# Design review: a minibinder for a Ner DNA-binding protein

The target is the Ner winged helix-turn-helix DNA-binding domain-containing protein from Pseudomonadota.

Target sequence: MKNGNTIAFSVPKDAGKRREWIKYQLKIRGLSIAELAREHSASRQAVSTALVRSNPRWEHVIAEALDTTPNTLWPERYDPETLIPIPRKMLEAAV

Starting minibinder: SKAEIKALKKKLLDELIAKIDAGEYNFEPEFKERVKKVVKEAVGYTIEEVEEMLFQALKEIGDEEAEKYDEDIPMLLVKIEKILDIQ

Here is the predicted structure of the unmutated complex.
């Protein structure tokens, strides 16, 4: 049985593969994007958007469901020293 | 100038609408028309307002149908935001 503490080594770097991997990790835990959305009284797309676009609130919800931190799942979206979310417009410009 | 930038944004949004019409996102016809209207009018709104309009439209079609667009709508939002952020 895989320990949640090892998830960082498994997280794909490719954005598309990572999105599919995260959905799979939720599924094997009996969860889903849709269920997380319902639990938080939000649309499915409000939650699923975090898989594509920086959204610290929904990143936290997803990471918590996977027993990890948002910066483990999306290291490129967080300041490596402070772990504060990088504003989306700064992420956009850094490309 | 501000007027030139606004005109460029409208042109780029119209090009995005053309891609939607060409089937790039494979939206069902009624939902497609709703999305195109939001994109057409996007220049008058913030990205947060556009996001809410699209999320409301997804809510109205129901979870099963909306699931088909879980990647398409956020990717479209990325493109719209880049257009709206042009300086």
């Amino acid at each position: 049985m895989k320990n949640g503490n090892t998830i960082a080594f498994s997280v794909p770097k490719d954005a598309g593969k990572r999105r599919e991997w995260i959905k799979y990790q939720l599924k094997i835990r009996g969860l889903s994007i849709a269920e997380l959305a319902r639990e938080h009284s939000a649309s499915r797309q409000a939650v699923s958007t975090a898989l594509v676009r920086s959204n610290p609130r929904w990143e936290h919800v997803i990471a918590e469901a996977l027993d990890t931190t948002p910066n483990t799942l999306w290291p490129e979206r967080y300041d490596p020293e402070t772990l504060i979310p990088i504003p989306r417009k700064m992420l956009e410009a850094a490309v | 100038s501000k007027a030139e930038i606004k005109a460029l944004k409208k042109k780029l949004l119209d090009e995005l609408i053309a891609k939607i019409d060409a089937g790039e996102y494979n939206f069902e016809p009624e939902f497609k028309e709703r999305v195109k209207k939001v994109v057409k009018e996007a220049v008058g709104y913030t990205i947060e307002e556009v996001e809410e309009m699209l999320f409301q439209a997804l809510k109205e079609i129901g979870d099963e149908e909306a699931e088909k667009y879980d990647e398409d709508i956020p990717m479209l939002l990325v493109k719209i935001e880049k257009i709206l952020d042009i300086q």

Every structure and outcome here is a computed prediction, and none comes from measurement.

## 1. Phe55Leu

Phe55Leu replaces an aromatic ring on binder helix 3 with a smaller aliphatic side chain. The starting design cannot be placed reliably on the target, so Phe55 has no assignable contacts. In silico, affinity declines relative to the starting design, which remains the incumbent. The mutant's placement is also uncertain, leaving no structural explanation.

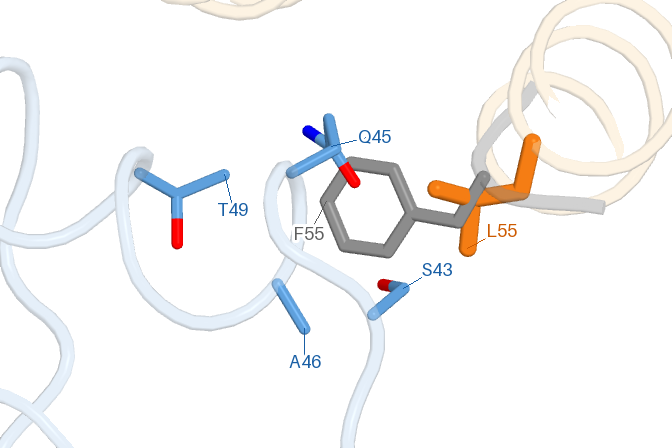
Phe55Leu, with the old side chain in gray, the new one in orange, and target Ser43, Gln45, Ala46 and Thr49 in blue. In every panel, a dashed line is a polar contact in that particular model; a bond that most other predictions lack is treated as absent in the text.

## 2. Glu81Asn

Glu81Asn shortens and neutralizes a side chain on binder helix 4 whose partners are likewise undefined. With it in place, the binder is predicted to bind worse, and the incumbent stays. No dependable binding mode emerges to show whether charge or length matters.

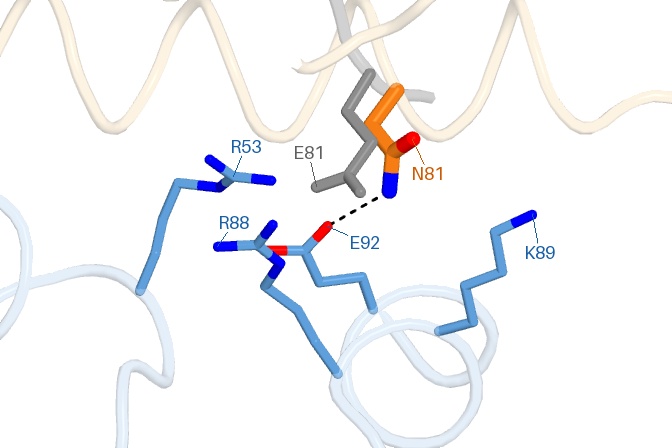
Glu81Asn with target Arg53, Arg88, Lys89 and Glu92.

## 3. Ala66Ser

Ala66Ser adds a hydroxyl early in binder helix 4, where the alanine has no established contacts. The modelled binder becomes far stickier toward the target, and this mutant is the new incumbent. The complex now has a credible arrangement, in which the backbone of Ser66 hydrogen-bonds to target Arg44. Alanine has the same backbone, so the benefit may be indirect, perhaps through local conformation.

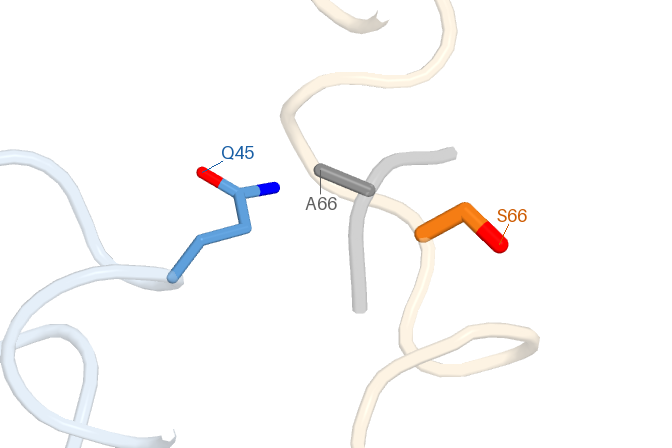
Ala66Ser with target Gln45.

## 4. Glu81Tyr

Glu81Tyr puts a neutral aromatic residue in place of an acid. In the incumbent, Glu81 forms salt bridges with target Arg53 and Arg88, lies against Arg88, and sits near the like charge of target Glu92. The predicted interface is far weaker, and the mutation is dropped. The mutant no longer docks convincingly, which suggests that pairing with both arginines outweighs any repulsion from Glu92.

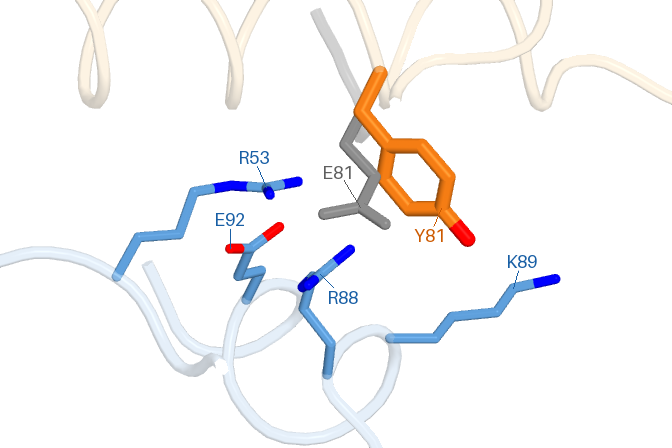
Glu81Tyr with target Arg53, Arg88, Lys89 and Glu92.

## 5. Glu71Asp

Glu71Asp shortens an acid on binder helix 4 that rests against target Arg19 and forms a salt bridge with it, close to the negative target Glu20. Computed affinity falls sharply, so the incumbent stands.

Asp71 keeps the salt bridge and the acidic neighbor but loses the packing. Hydrogen bonds from binder Ser66 to target Arg44 and binder Asp70 to target Ser48 disappear, while binder Glu51 and Glu67 pick up target Arg53 and Arg44, respectively. Charge alone seems insufficient here, and contact along Arg19 may matter more.

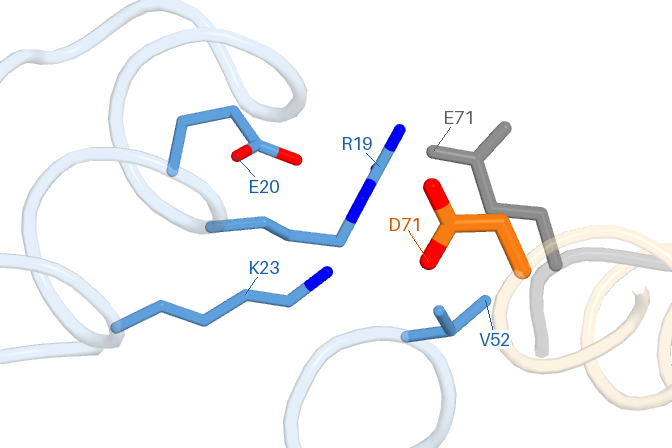
Glu71Asp with target Arg19, Glu20, Lys23 and Val52.

## 6. Glu64Gln

Glu64Gln neutralizes a binder residue whose backbone hydrogen-bonds to target Gln45. With this change, the binder is expected to bind far worse, and Glu64 is retained. Gln64 makes the same backbone bond, so the contacts do not explain the loss. Longer-range attraction to the arginine-rich site is one possible role for the acid.

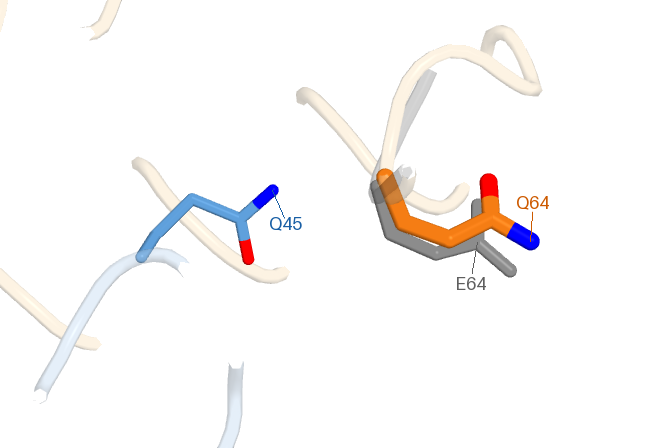
Glu64Gln with target Gln45.

## 7. Leu77Ile

Leu77Ile moves the branch point of a side chain on binder helix 4 that leans on target Arg53. The mutant is less sticky in the model and is set aside. Ile77 still meets Arg53, and binder Glu51 gains a salt bridge to that arginine, so no lost contact accounts for the decline. Branching next to the backbone may suit the helix less well.

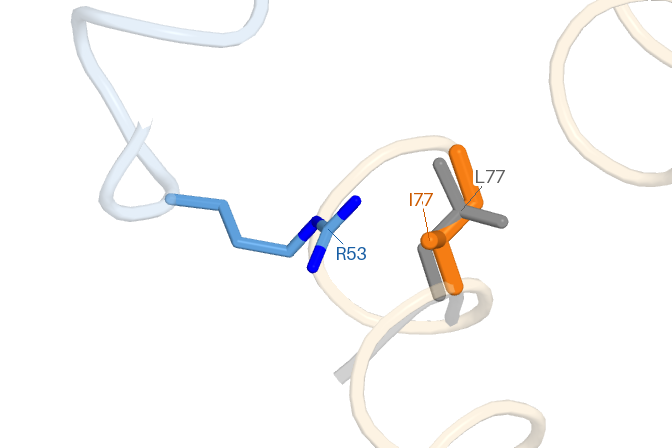
Leu77Ile with target Arg53.

## 8. Ile47Glu

Ile47Glu introduces an acid on binder helix 3, where isoleucine only grazes target Arg53 and Arg88. The interface is predicted to be much poorer, and the incumbent is unchanged. The mutant has no well-defined position on the target. Despite the nearby positive charges, this site may need a hydrophobic residue to support the binder's own fold.

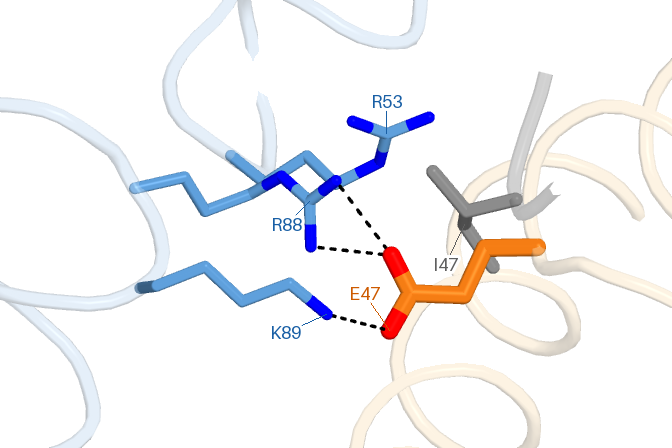
Ile47Glu with target Arg53, Arg88 and Lys89.

## 9. Val78Asp

Val78Asp introduces an acid on binder helix 4, where valine contacts target Arg53 and Glu92. In silico, affinity improves, and Asp78 joins Ser66 in the incumbent.

Asp78 stays against Arg53 and adds a salt bridge to it. Binder Pro74 also settles onto Arg53, and binder Asp85 is no longer close to the like charge of target Glu92. The gain probably comes from giving Arg53 another charged partner while preserving the packing around it.

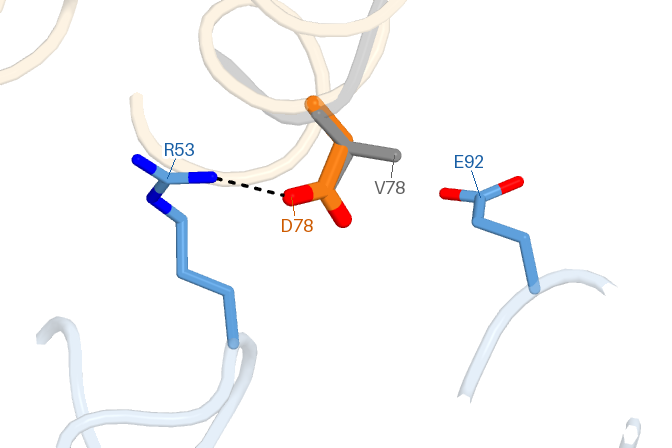
Val78Asp with target Arg53 and Glu92.

## 10. Glu51Tyr

Glu51Tyr places a large ring on binder helix 3, where glutamate makes only marginal contact with target Thr49. The resulting binder is predicted to bind far worse, so Glu51 stays.

Tyr51 hydrogen-bonds to the backbone of target Ala46. However, binder Phe55 trades its contact with Ala46 for target Ser43, and binder Asp70 loses its bond to target Ser48. The new ring may crowd Phe55 out of place, and removing an acid from this basic neighborhood may add to the cost.

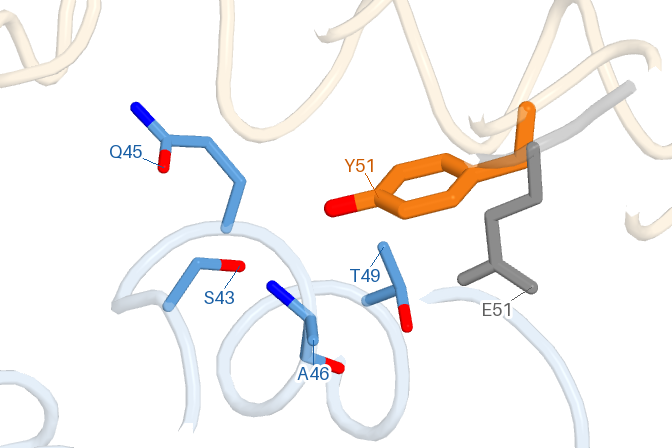
Glu51Tyr with target Ser43, Gln45, Ala46 and Thr49.

## 11. Leu58Ala, Glu71Leu and Met75Asn

This mutant combines Leu58Ala, Glu71Leu and Met75Asn. In the incumbent, Leu58 lies against target Gln45, Glu71 pairs with target Arg19 near target Glu20, and Met75 brushes target Arg19 and Val52. Together the mutations make the modelled binder stickier, and all three are carried forward.

Leu71 packs against Arg19, while Ala58 and Asn75 only skim Gln45 and Val52, respectively. Binder Glu51 gains a salt bridge to target Arg53, but binder Glu48 loses one to target Arg88, and binder Asp70 loses its bond to target Ser48. Leucine may help by covering the aliphatic stem of Arg19 without repelling Glu20. That would fit the Glu71Asp result, although no single mutation can be credited.

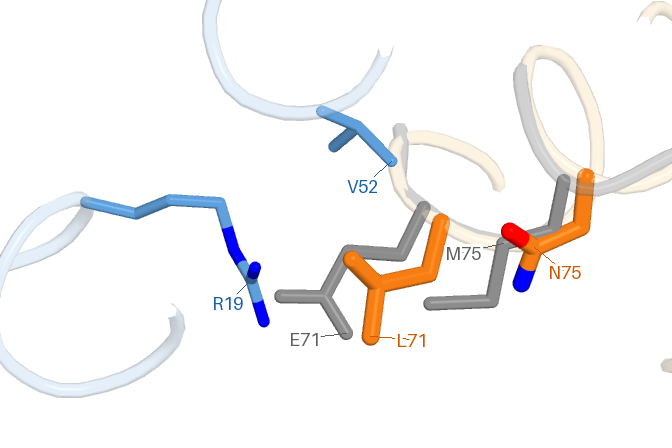
Glu71Leu and Met75Asn with target Arg19 and Val52.

## 12. Glu81Asp

Glu81Asp removes one methylene from the binder acid that bridges target Arg53 and Arg88 and rests on Arg88. Calculated affinity drops steeply, and the incumbent holds. Asp81 keeps both salt bridges, but it loses the packing and lies near the negative charge of target Glu92. Glutamate's extra reach appears to matter even when the charge is preserved.

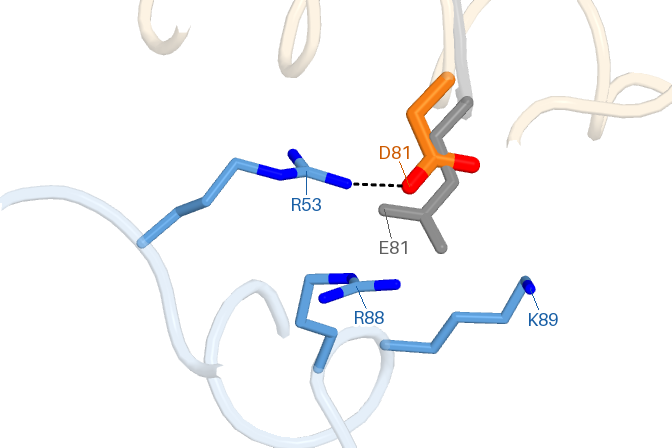
Glu81Asp with target Arg53, Arg88 and Lys89.

## 13. Glu81Tyr

Glu81Tyr now enters a binder that carries Asp78, again replacing the glutamate paired with target Arg53 and Arg88. This mutant is expected to bind far worse than the incumbent and is discarded.

Tyr81 lies against target Arg88 and Glu92 but cannot form salt bridges. Binder Pro74 and Leu77 come away from target Arg53, as does binder Lys82 from Glu92. Glu81 therefore seems to hold this stretch of helix 4 in place.

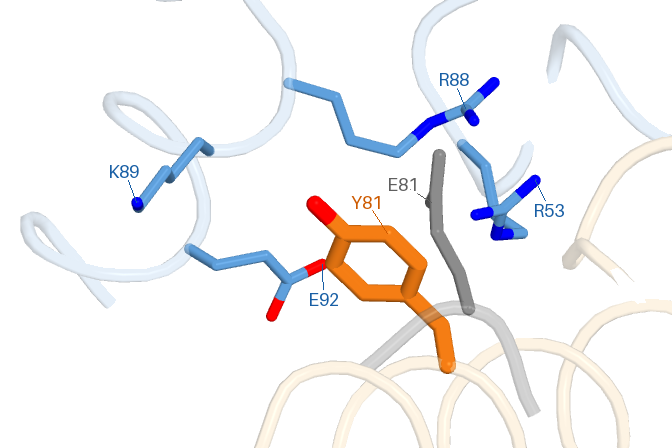
Glu81Tyr with target Arg53, Arg88, Lys89 and Glu92.

## 14. Phe55Tyr

Phe55Tyr adds a hydroxyl to the binder ring that covers target Gln45 and Ala46. The predicted interface is about as good as the incumbent's, and Phe55 is kept. Tyr55 preserves both contacts and adds a hydrogen bond to target Thr49. That bond may only repay the cost of taking the hydroxyl out of water.

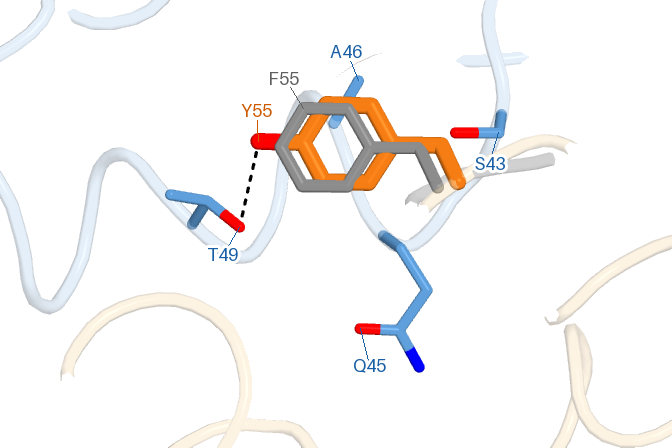
Phe55Tyr with target Ser43, Gln45, Ala46 and Thr49.

## 15. Phe55Met, Asp63Glu and Glu81Asp

This mutant combines Phe55Met, Asp63Glu and Glu81Asp. In the incumbent, Phe55 covers target Gln45 and Ala46, Asp63 has no consistent target partner, and Glu81 bridges target Arg53 and Arg88. In silico, affinity declines greatly, and none of the three is adopted.

Met55 keeps the ring's partners, and the backbone of Glu63 bonds to Gln45. Asp81 again retains its salt bridges, loses its packing on Arg88 and sits near target Glu92, while binder Glu51 loses its bridge to Arg53. Glu81Asp alone causes a large predicted loss and could explain this one, but the shares of the other mutations are unresolved.

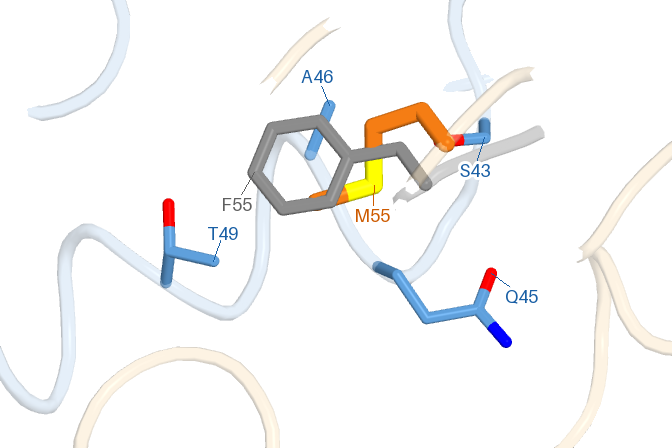
Phe55Met with target Ser43, Gln45, Ala46 and Thr49.

## 16. Phe55Met

Phe55Met alone substitutes a flexible chain for the binder ring on target Gln45 and Ala46. With it in place, the binder is predicted to bind worse, and the incumbent remains. Met55 touches the same two residues, and binder Asp70 regains its hydrogen bond to target Ser48. Since leucine also falls short and tyrosine is tolerated, a flat aromatic face probably fits this patch best.

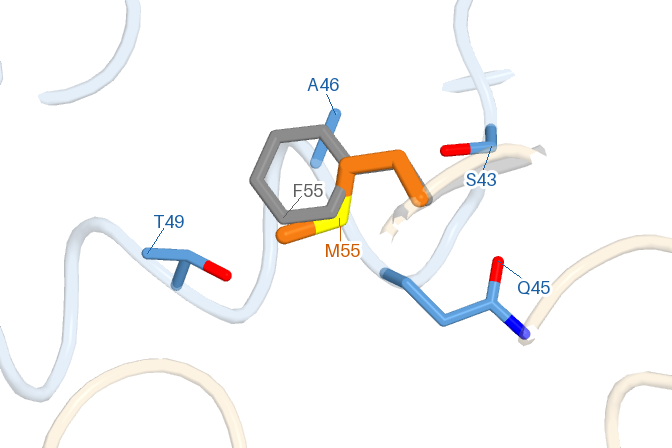
Phe55Met with target Ser43, Gln45, Ala46 and Thr49.

## The resulting design

The best design overall is mutant 11, which carries Leu58Ala, Ala66Ser, Glu71Leu, Met75Asn and Val78Asp. Its interface is modelled with confidence, and it is predicted to bind far better than the starting design.

Final sequence: SKAEIKALKKKLLDELIAKIDAGEYNFEPEFKERVKKVVKEAVGYTIEEVEEMLFQAAKEIGDEESEKYDLDIPNLLDKIEKILDIQ

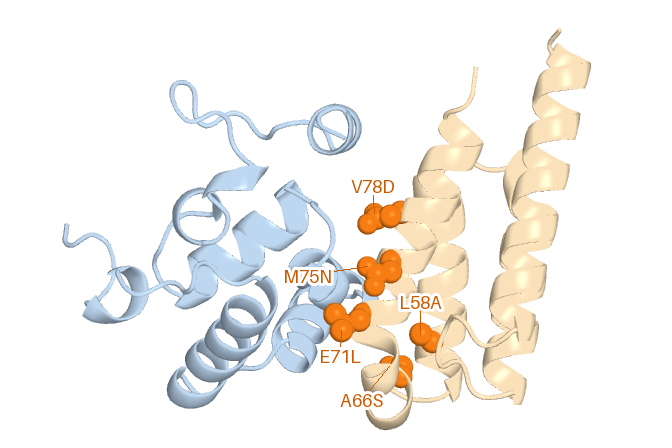
The whole final complex, with the target in pale blue, the binder in pale orange, and side chains that differ from the start as orange spheres.

## What this target wants from a binder

The predictions favor acids and close packing around target Arg53 and Arg88. Binder position 81 calls for glutamate, which bridges both arginines and lies along Arg88; asparagine, aspartate and tyrosine all fare worse. Binder Asp78 and Glu51 add salt bridges to Arg53, with binder Pro74 and Leu77 packed against it. Pro74 also meets target Val52, and binder Lys82 rests on target Glu92.

Elsewhere, the models favor phenylalanine or tyrosine at binder position 55, over target Gln45 and Ala46. Binder Asp70 pairs with target Arg44, and binder Leu71 covers target Arg19, though the support for leucine comes from a combined mutant. Binder Ser66 and Glu64 are worth keeping for their large predicted effects, even without a clear mechanism.

The predictions argue against shortening the binder's glutamates to aspartate at 71 or 81, and against glutamate at 47, tyrosine at 51 or isoleucine at 77. An extra hydrogen bond or salt bridge is weak evidence on its own, since several mutants gain one and still lose predicted affinity.